Editing a minibinder against a phage tail assembly chaperone

The target is a tail assembly chaperone from Caudoviricetes.

Target sequence: MTVKETLTTAKELLQTSGWAKGDLIKDDGCLCALGAVGLATGHEAAIRGDDYDIFDEDPKASAAVKALVDQIPEKTLKKLWLDTSNPDYSFIHEFNDAPDTSEEDVLALFDKAIQAQGE

Starting binder sequence: SEEEEREVQRMIRDAAELLREILRKGEIDDEEVIEAFKAVQRIWRNVRDKSAKRSIYKVAIHVKQFLLADKDRASLEEALKLLEGLA

The two are predicted to dock like this:
């Protein structure tokens, strides 16, 4: 599964299962952006158990995460006090869970990351 | 390791004390709250226990809620309550 396919599946899961803040996945199935990547890469048990290691250990999940992080505006990262010299998957849930972030903002992030993959 | 876990526990206690100090003051200093947020992020990166890691992440959410949304002491009090439960 390519990075583009992973991101597309994750976006679809977010849209169909519902978007969440504060958890990778809620009991009702709602997902944050990072949780949607985890589910799209086949890690449902890990995301339900708050096991973030899959985002470092699985190349497919790691690549999708990197693609999303690369699209977060630097101004937004600075507003969130994130160290831009050490980007990692935590930037995604910090972005997703910021008080001003909407579902539309998260879906736009996926769209930008998908388009950045090209053909 | 046992030494790494002891260090994380010390970091949790220090972050809790920082929040207590912040909340003890009549006016809350945003720079001190930012310091607390960064300390919490350091703890999160170092904690290995998954239940504790989830709780530390929730602390970060409450501190961020204060800084970026409501400036409500209650947000910081909730963050402190969670840290005290881990210490």
């Amino acid at each position: 599964m390519t990075v583009k396919e992973t991101l597309t599946t994750a976006k679809e899961l977010l849209q169909t299962s519902g978007w969440a803040k504060g958890d990778l996945i809620k009991d009702d199935g709602c997902l944050c952006a990072l949780g949607a990547v985890g589910l799209a890469t086949g890690h449902e048990a890990a995301i339900r158990g708050d096991d973030y290691d899959i985002f470092d250990e699985d190349p497919k999940a790691s690549a999708a995460v990197k693609a999303l992080v690369d699209q977060i505006p630097e101004k937004t990262l600075k507003k969130l006090w994130l160290d831009t010299s050490n980007p990692d998957y935590s930037f995604i849930h910090e972005f997703n869970d910021a008080p001003d972030t909407s579902e539309e903002d998260v879906l736009a992030l996926f769209d930008k990351a998908i388009q950045a993959q090209g053909e | 390791s046992e030494e790494e876990e002891r260090e994380v526990q010390r970091m949790i206690r220090d972050a809790a004390e920082l929040l207590r100090e912040i909340l003890r003051k009549g006016e809350i200093d945003d720079e001190e709250v930012i310091e607390a947020f960064k300390a919490v992020q350091r703890i999160w990166r170092n904690v290995r226990d998954k239940s504790a890691k989830r709780s530390i992440y929730k602390v970060a959410i409450h501190v961020k809620q204060f800084l970026l949304a409501d400036k409500d002491r209650a947000s910081l009090e909730e963050a402190l309550k969670l840290l005290e439960g881990l210490a």

All structures and binding outcomes described here are computed predictions, and none comes from an experiment.

The first design makes two edits in the binder's second helix, W to Y at position 44 and R to N at position 45. The calculation strongly disfavors the pair. In the parent sequence, W44 rests against target Y52, Y89, S90 and H93, while R45 only grazes target D88. The edited binder cannot be placed reliably, and neither edit can be blamed alone.

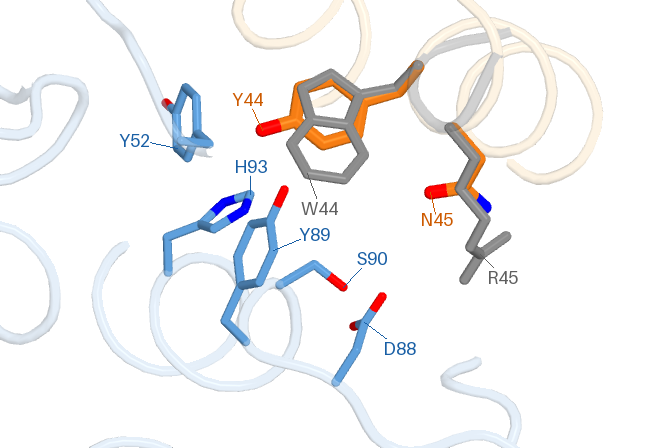
W to Y at position 44 and R to N at position 45, overlaid on the parent's pose, with old side chains gray, new ones orange, and target Y52, D88, Y89, S90 and H93 blue. Throughout, dashed lines are the polar contacts of just the one model drawn; a bond that most other predictions lack is treated as absent in the text.

K to N at position 64, in the third helix, is predicted to destabilize the complex greatly. The lysine forms a salt bridge with target E94, hydrogen bonds to its backbone and lies against A98 and P99. Asparagine is shorter and uncharged, which may explain why no dependable binding arrangement emerges.

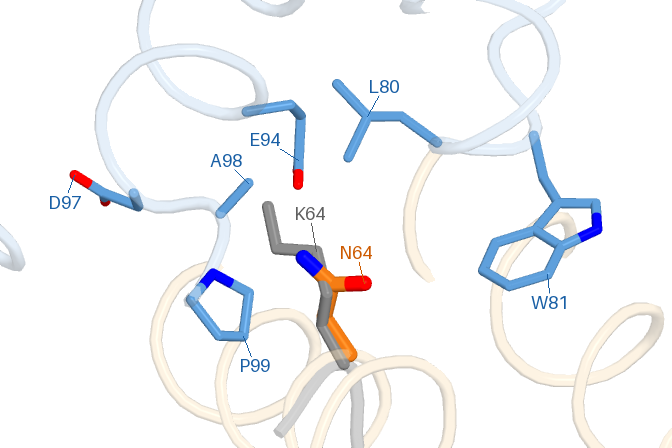
K to N at position 64, near target E94, A98 and P99.

Q to I at position 65, one residue along, is predicted to be harmful. Both side chains merely brush target P99, so the contacts do not explain the loss.

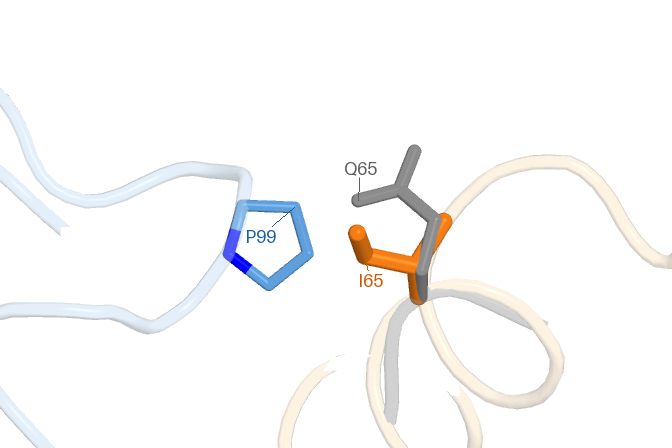
Q to I at position 65, beside target P99.

L to M at position 68, also in the third helix, is predicted to be harmless. Methionine keeps the leucine's contacts with target K79, W81 and P99 and extends to L80 and A98. The wider reach brings no computed advantage, so leucine stays.

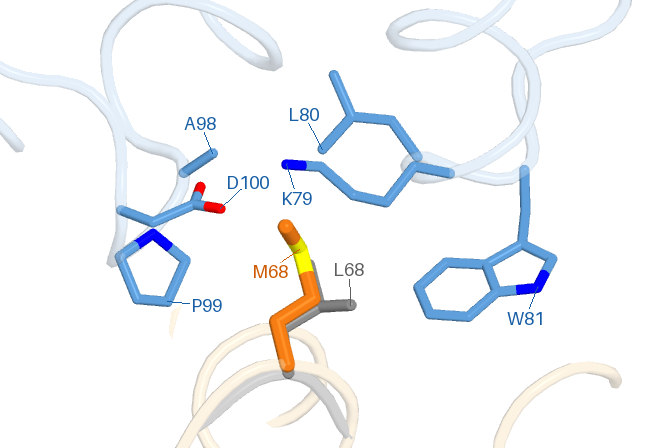
L to M at position 68, among target K79, L80, W81, A98 and P99.

Next door, A to I at position 69 is disfavored by the calculation. Either residue touches target P99, but binder Y57 loses its hydrogen bond to the target H93 backbone, K58 its salt bridge to target D23, and I61 its contact with target G22. The bulkier side chain may shift the third helix.

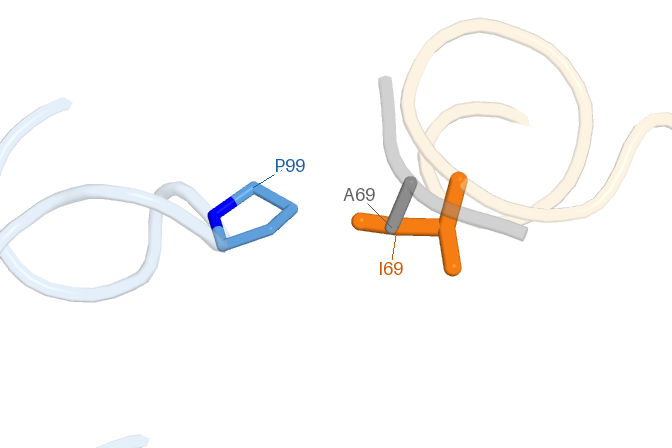
A to I at position 69, next to target P99.

In the second helix, I to L at position 34 is predicted to destabilize the complex. Isoleucine leans on target W81, whereas with leucine the binder's placement becomes uncertain. The two are equal in size, so the difference presumably lies in their branching.

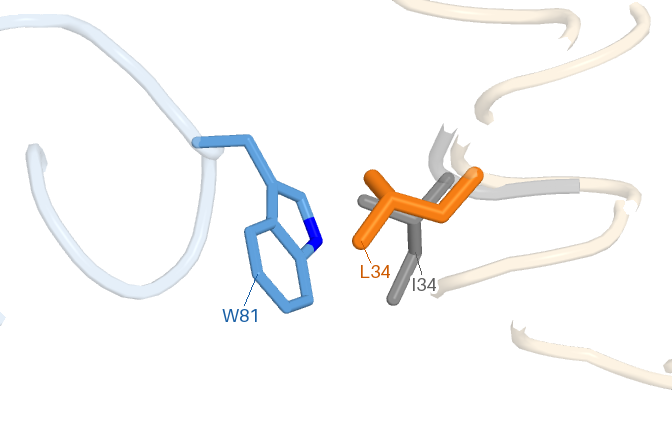
I to L at position 34, with target W81.

Another design combines R to K at position 54 with K to N at position 64, both in the third helix, and is predicted to be harmful. In the parent sequence, R54 forms salt bridges with target D23 and D50, and K64 with target E94. No trustworthy pose results. The edit at 64 was strongly disfavored alone and could account for the loss.

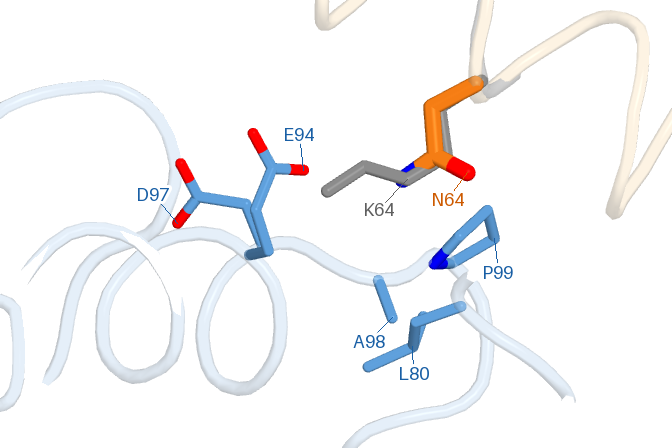
K to N at position 64, with target E94, D97, A98 and P99.

L to A at position 68 is disfavored, and the binder has no well-defined placement. Alanine is probably too short to cover target K79, W81 and P99, as both leucine and methionine do.

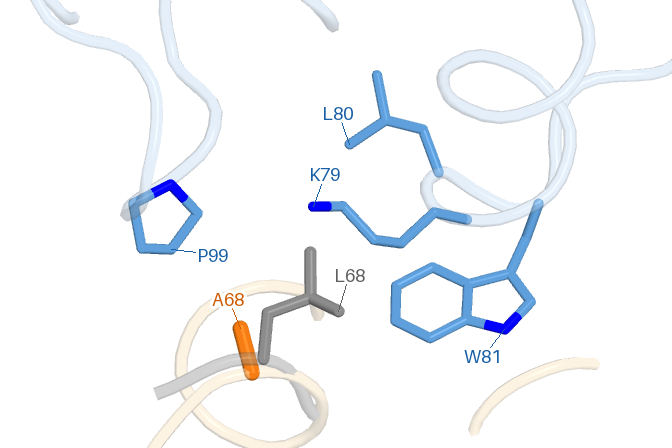
L to A at position 68, facing target K79, W81 and P99.

K to R at position 64 leaves predicted stability about the same. Arginine retains the salt bridge to target E94 but gives up the backbone hydrogen bond and the contacts with A98 and P99. Set beside asparagine, this suggests that a long, positive side chain is what matters. The starting sequence remains the parent.

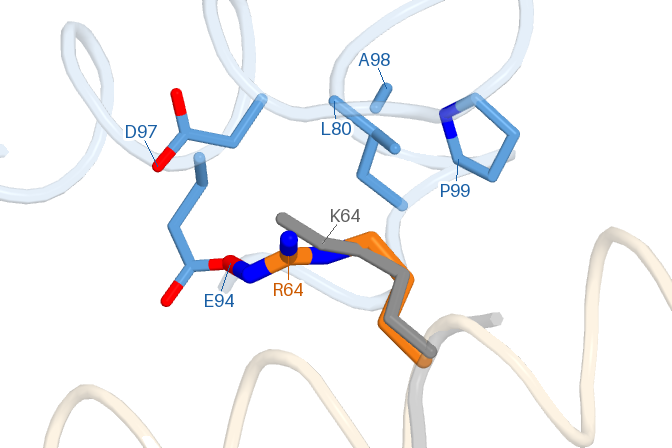
K to R at position 64, near target E94, A98 and P99.

K to Y at position 58, in the third helix, is predicted to be helpful and is carried forward. The lysine's bonds to target D23 and the G22 backbone disappear, and tyrosine makes no lasting contact. Elsewhere, binder R45 gains a salt bridge to target D56 and settles against D88 and Y89, while binder K50, R54 and Y57 lose some interactions. The benefit may be indirect, since the local contacts do not explain it.

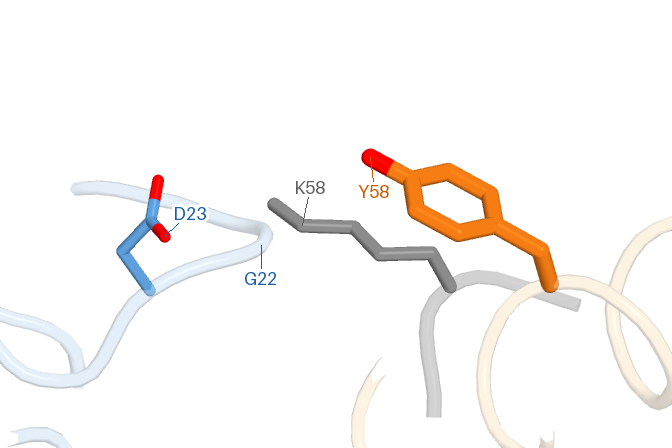
K to Y at position 58, with target G22 and D23.

In the second helix, Q to H at position 41 and W to F at position 44 are together predicted to stabilize the complex greatly. Both enter the parent sequence. Where glutamine only skims the target, histidine nestles against L82, F91 and E94 and hydrogen bonds to S90. Phenylalanine keeps the tryptophan's target partners, Y52, Y89, S90 and H93. Binder F37 also reaches target L82 and E94, and R45 bonds to the target N86 backbone, though salt bridges to target D53 and D56 are lost. The new rings may seat the helix better on this partly aromatic surface, but their contributions cannot be separated.

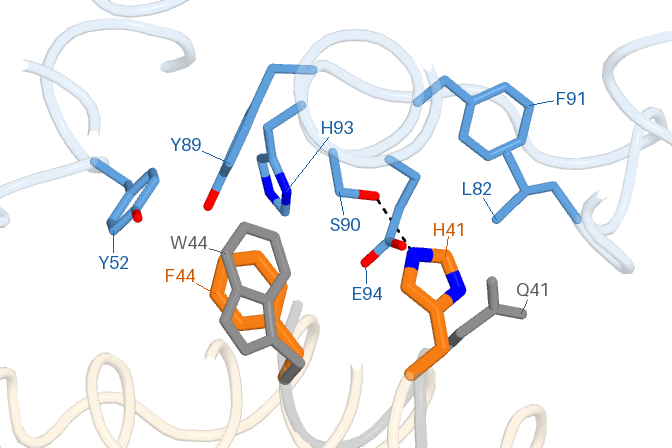
Q to H at position 41 and W to F at position 44, among target Y52, L82, Y89, S90, F91, H93 and E94.

Y to R at position 57, in the third helix, is favored by the calculation and joins the parent sequence. Tyrosine touches target G22 and H93 and hydrogen bonds to D97. Arginine keeps that packing, extends it to target D23 and C32, forms a salt bridge with D97 and hydrogen bonds to Y52 and the G22 backbone. Its charge and multiple donors appear to suit this acidic region, even though binder R54 loses its salt bridge to target D50.

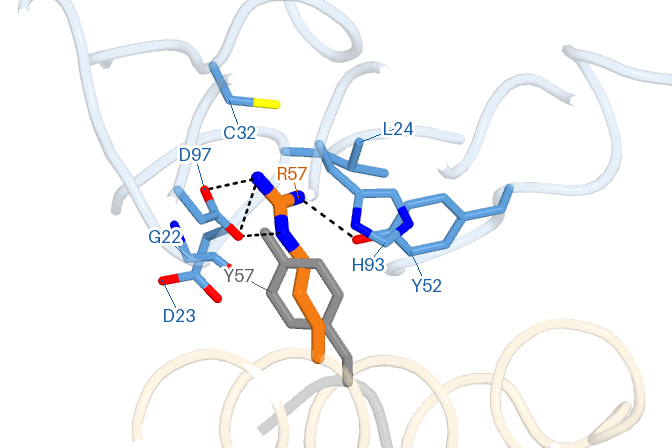
Y to R at position 57, among target G22, D23, C32, Y52, H93 and D97.

L to V at position 67, in the third helix, is predicted to be harmless but is not kept. The smaller hydrophobic side chain still reaches target W81, which seems sufficient.

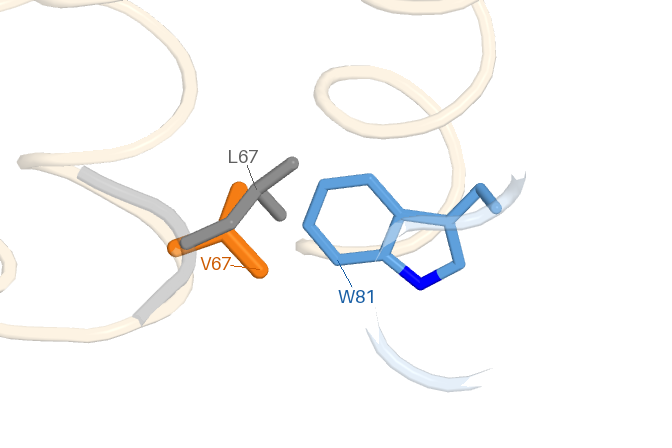
L to V at position 67, beside target W81.

Pairing F to S at position 37, in the second helix, with R to N at position 54 is neither favored nor disfavored. Serine gives up the ring's contacts with target W81, L82 and E94. Asparagine replaces a salt bridge to target D23 with hydrogen bonds to D23 and Y52. New contacts, from binder K38 to target W81 and binder K64 to target L80, may compensate. Neither edit is retained.

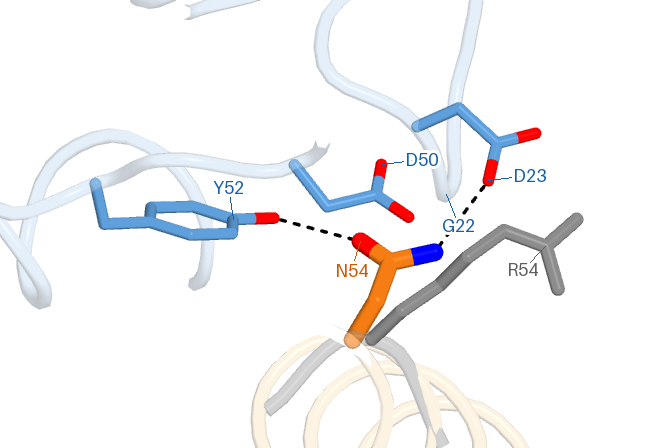
R to N at position 54, near target D23, D50 and Y52.

I to A at position 34 has little predicted effect, and isoleucine stays. Alanine still touches target W81, and binder K38 now does too. Bulk therefore seems dispensable here, although the disfavored leucine was tried in an earlier parent sequence and is not directly comparable.

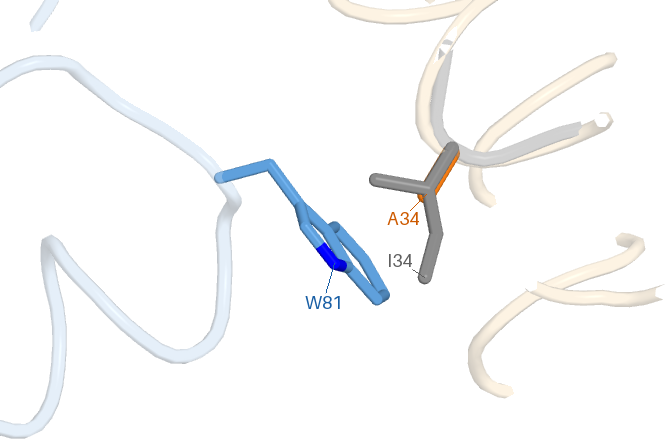
I to A at position 34, with target W81.

K to Y at position 38, in the second helix, is neutral in the calculation and is not adopted. Tyrosine lies against target W81, which lysine scarcely reaches, but binder H41 loses contact with target L82 and F91. The gain and loss may cancel.

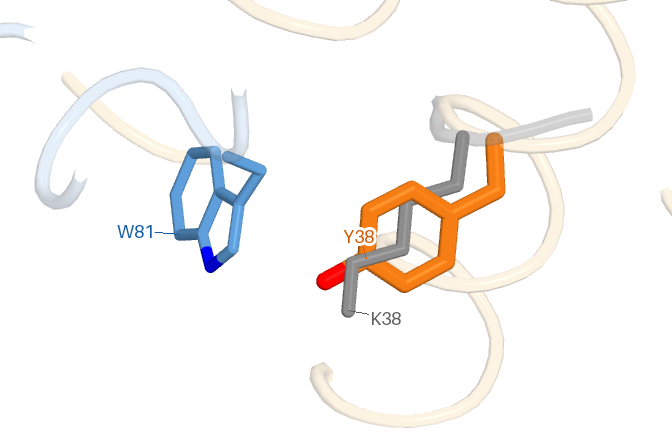
K to Y at position 38, next to target W81.

Y to F at position 58 is predicted to be harmless. In the current parent sequence, tyrosine rests on target G22 and D23 and hydrogen bonds to D23 and K26. Phenylalanine preserves only the packing, suggesting that the hydroxyl adds little. Tyrosine stays.

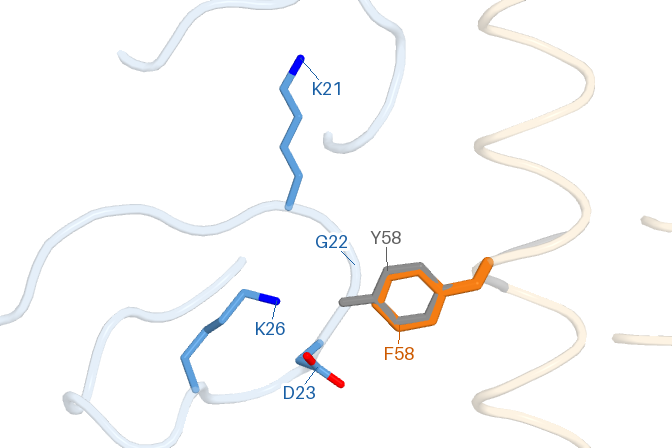
Y to F at position 58, with target G22, D23 and K26.

With K to N at position 50, in the third helix, predicted stability hardly changes, and the edit is set aside. Asparagine remains against target D50 and D51 without the salt bridge to D51, so that charge pair appears expendable.

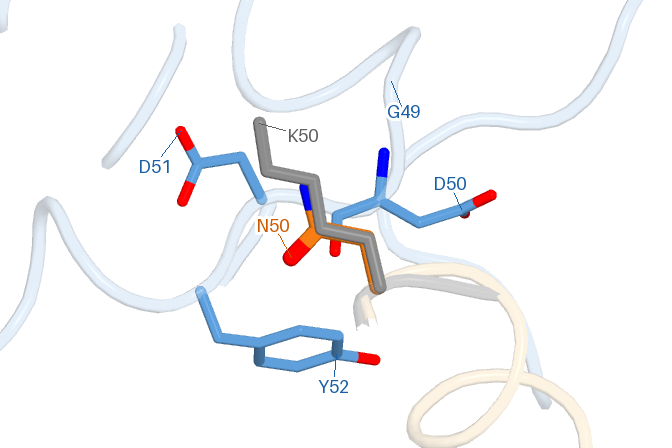
K to N at position 50, beside target D50 and D51.

Y to K at position 58 restores the starting residue and is neither favored nor disfavored. A salt bridge to target D23 replaces the tyrosine's contacts, and binder R57 loses its bond to the target G22 backbone. Tyrosine is retained, but its earlier advantage apparently depends on the surrounding sequence.

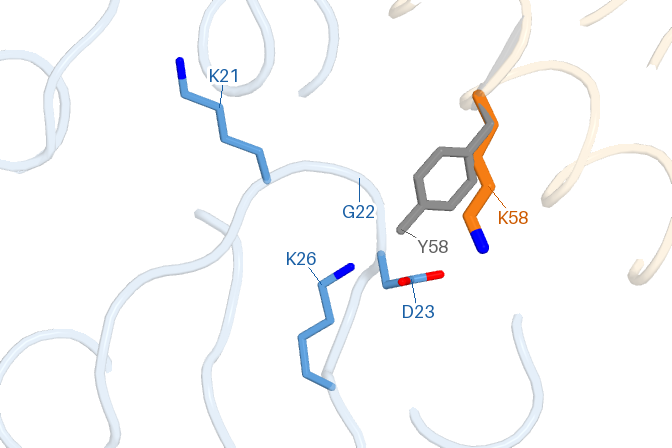
Y to K at position 58, near target G22, D23 and K26.

The best design overall carries Q to H at position 41, W to F at position 44, Y to R at position 57 and K to Y at position 58. The calculation strongly favors it over the start and models its interface with confidence.

Final binder sequence: SEEEEREVQRMIRDAAELLREILRKGEIDDEEVIEAFKAVHRIFRNVRDKSAKRSIRYVAIHVKQFLLADKDRASLEEALKLLEGLA

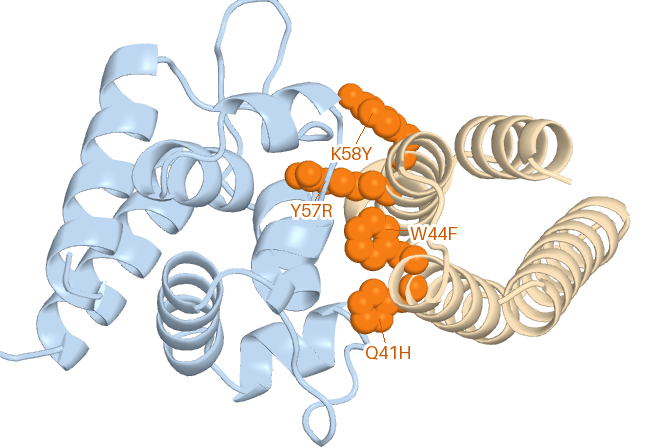
The whole final complex, with the target pale blue, the binder pale orange and side chains that differ from the start as orange spheres.

Against this target, the predictions favor rings on the binder's second helix and long, positive side chains at key points on its third. H41 and F44, as a pair, suit the surface formed by target Y52, L82, Y89, S90, F91 and H93. Arginine at binder position 57 suits the region around target D23 and D97, and lysine or arginine at 64 pairs with target E94. Position 68 calls for a sizeable hydrophobic residue, leucine or methionine, against target W81 and P99.

Binder positions 38, 50, 58 and 67 tolerate the substitutions tried in the final sequence, as do 37 and 54 when edited together. The predictions argue against asparagine at 64, alanine at 68, isoleucine at 65 or 69, leucine at 34, and tyrosine at 44 combined with asparagine at 45, all judged in the starting sequence. Extra contacts alone do not ensure better predicted binding, since an edit can loosen the fit elsewhere.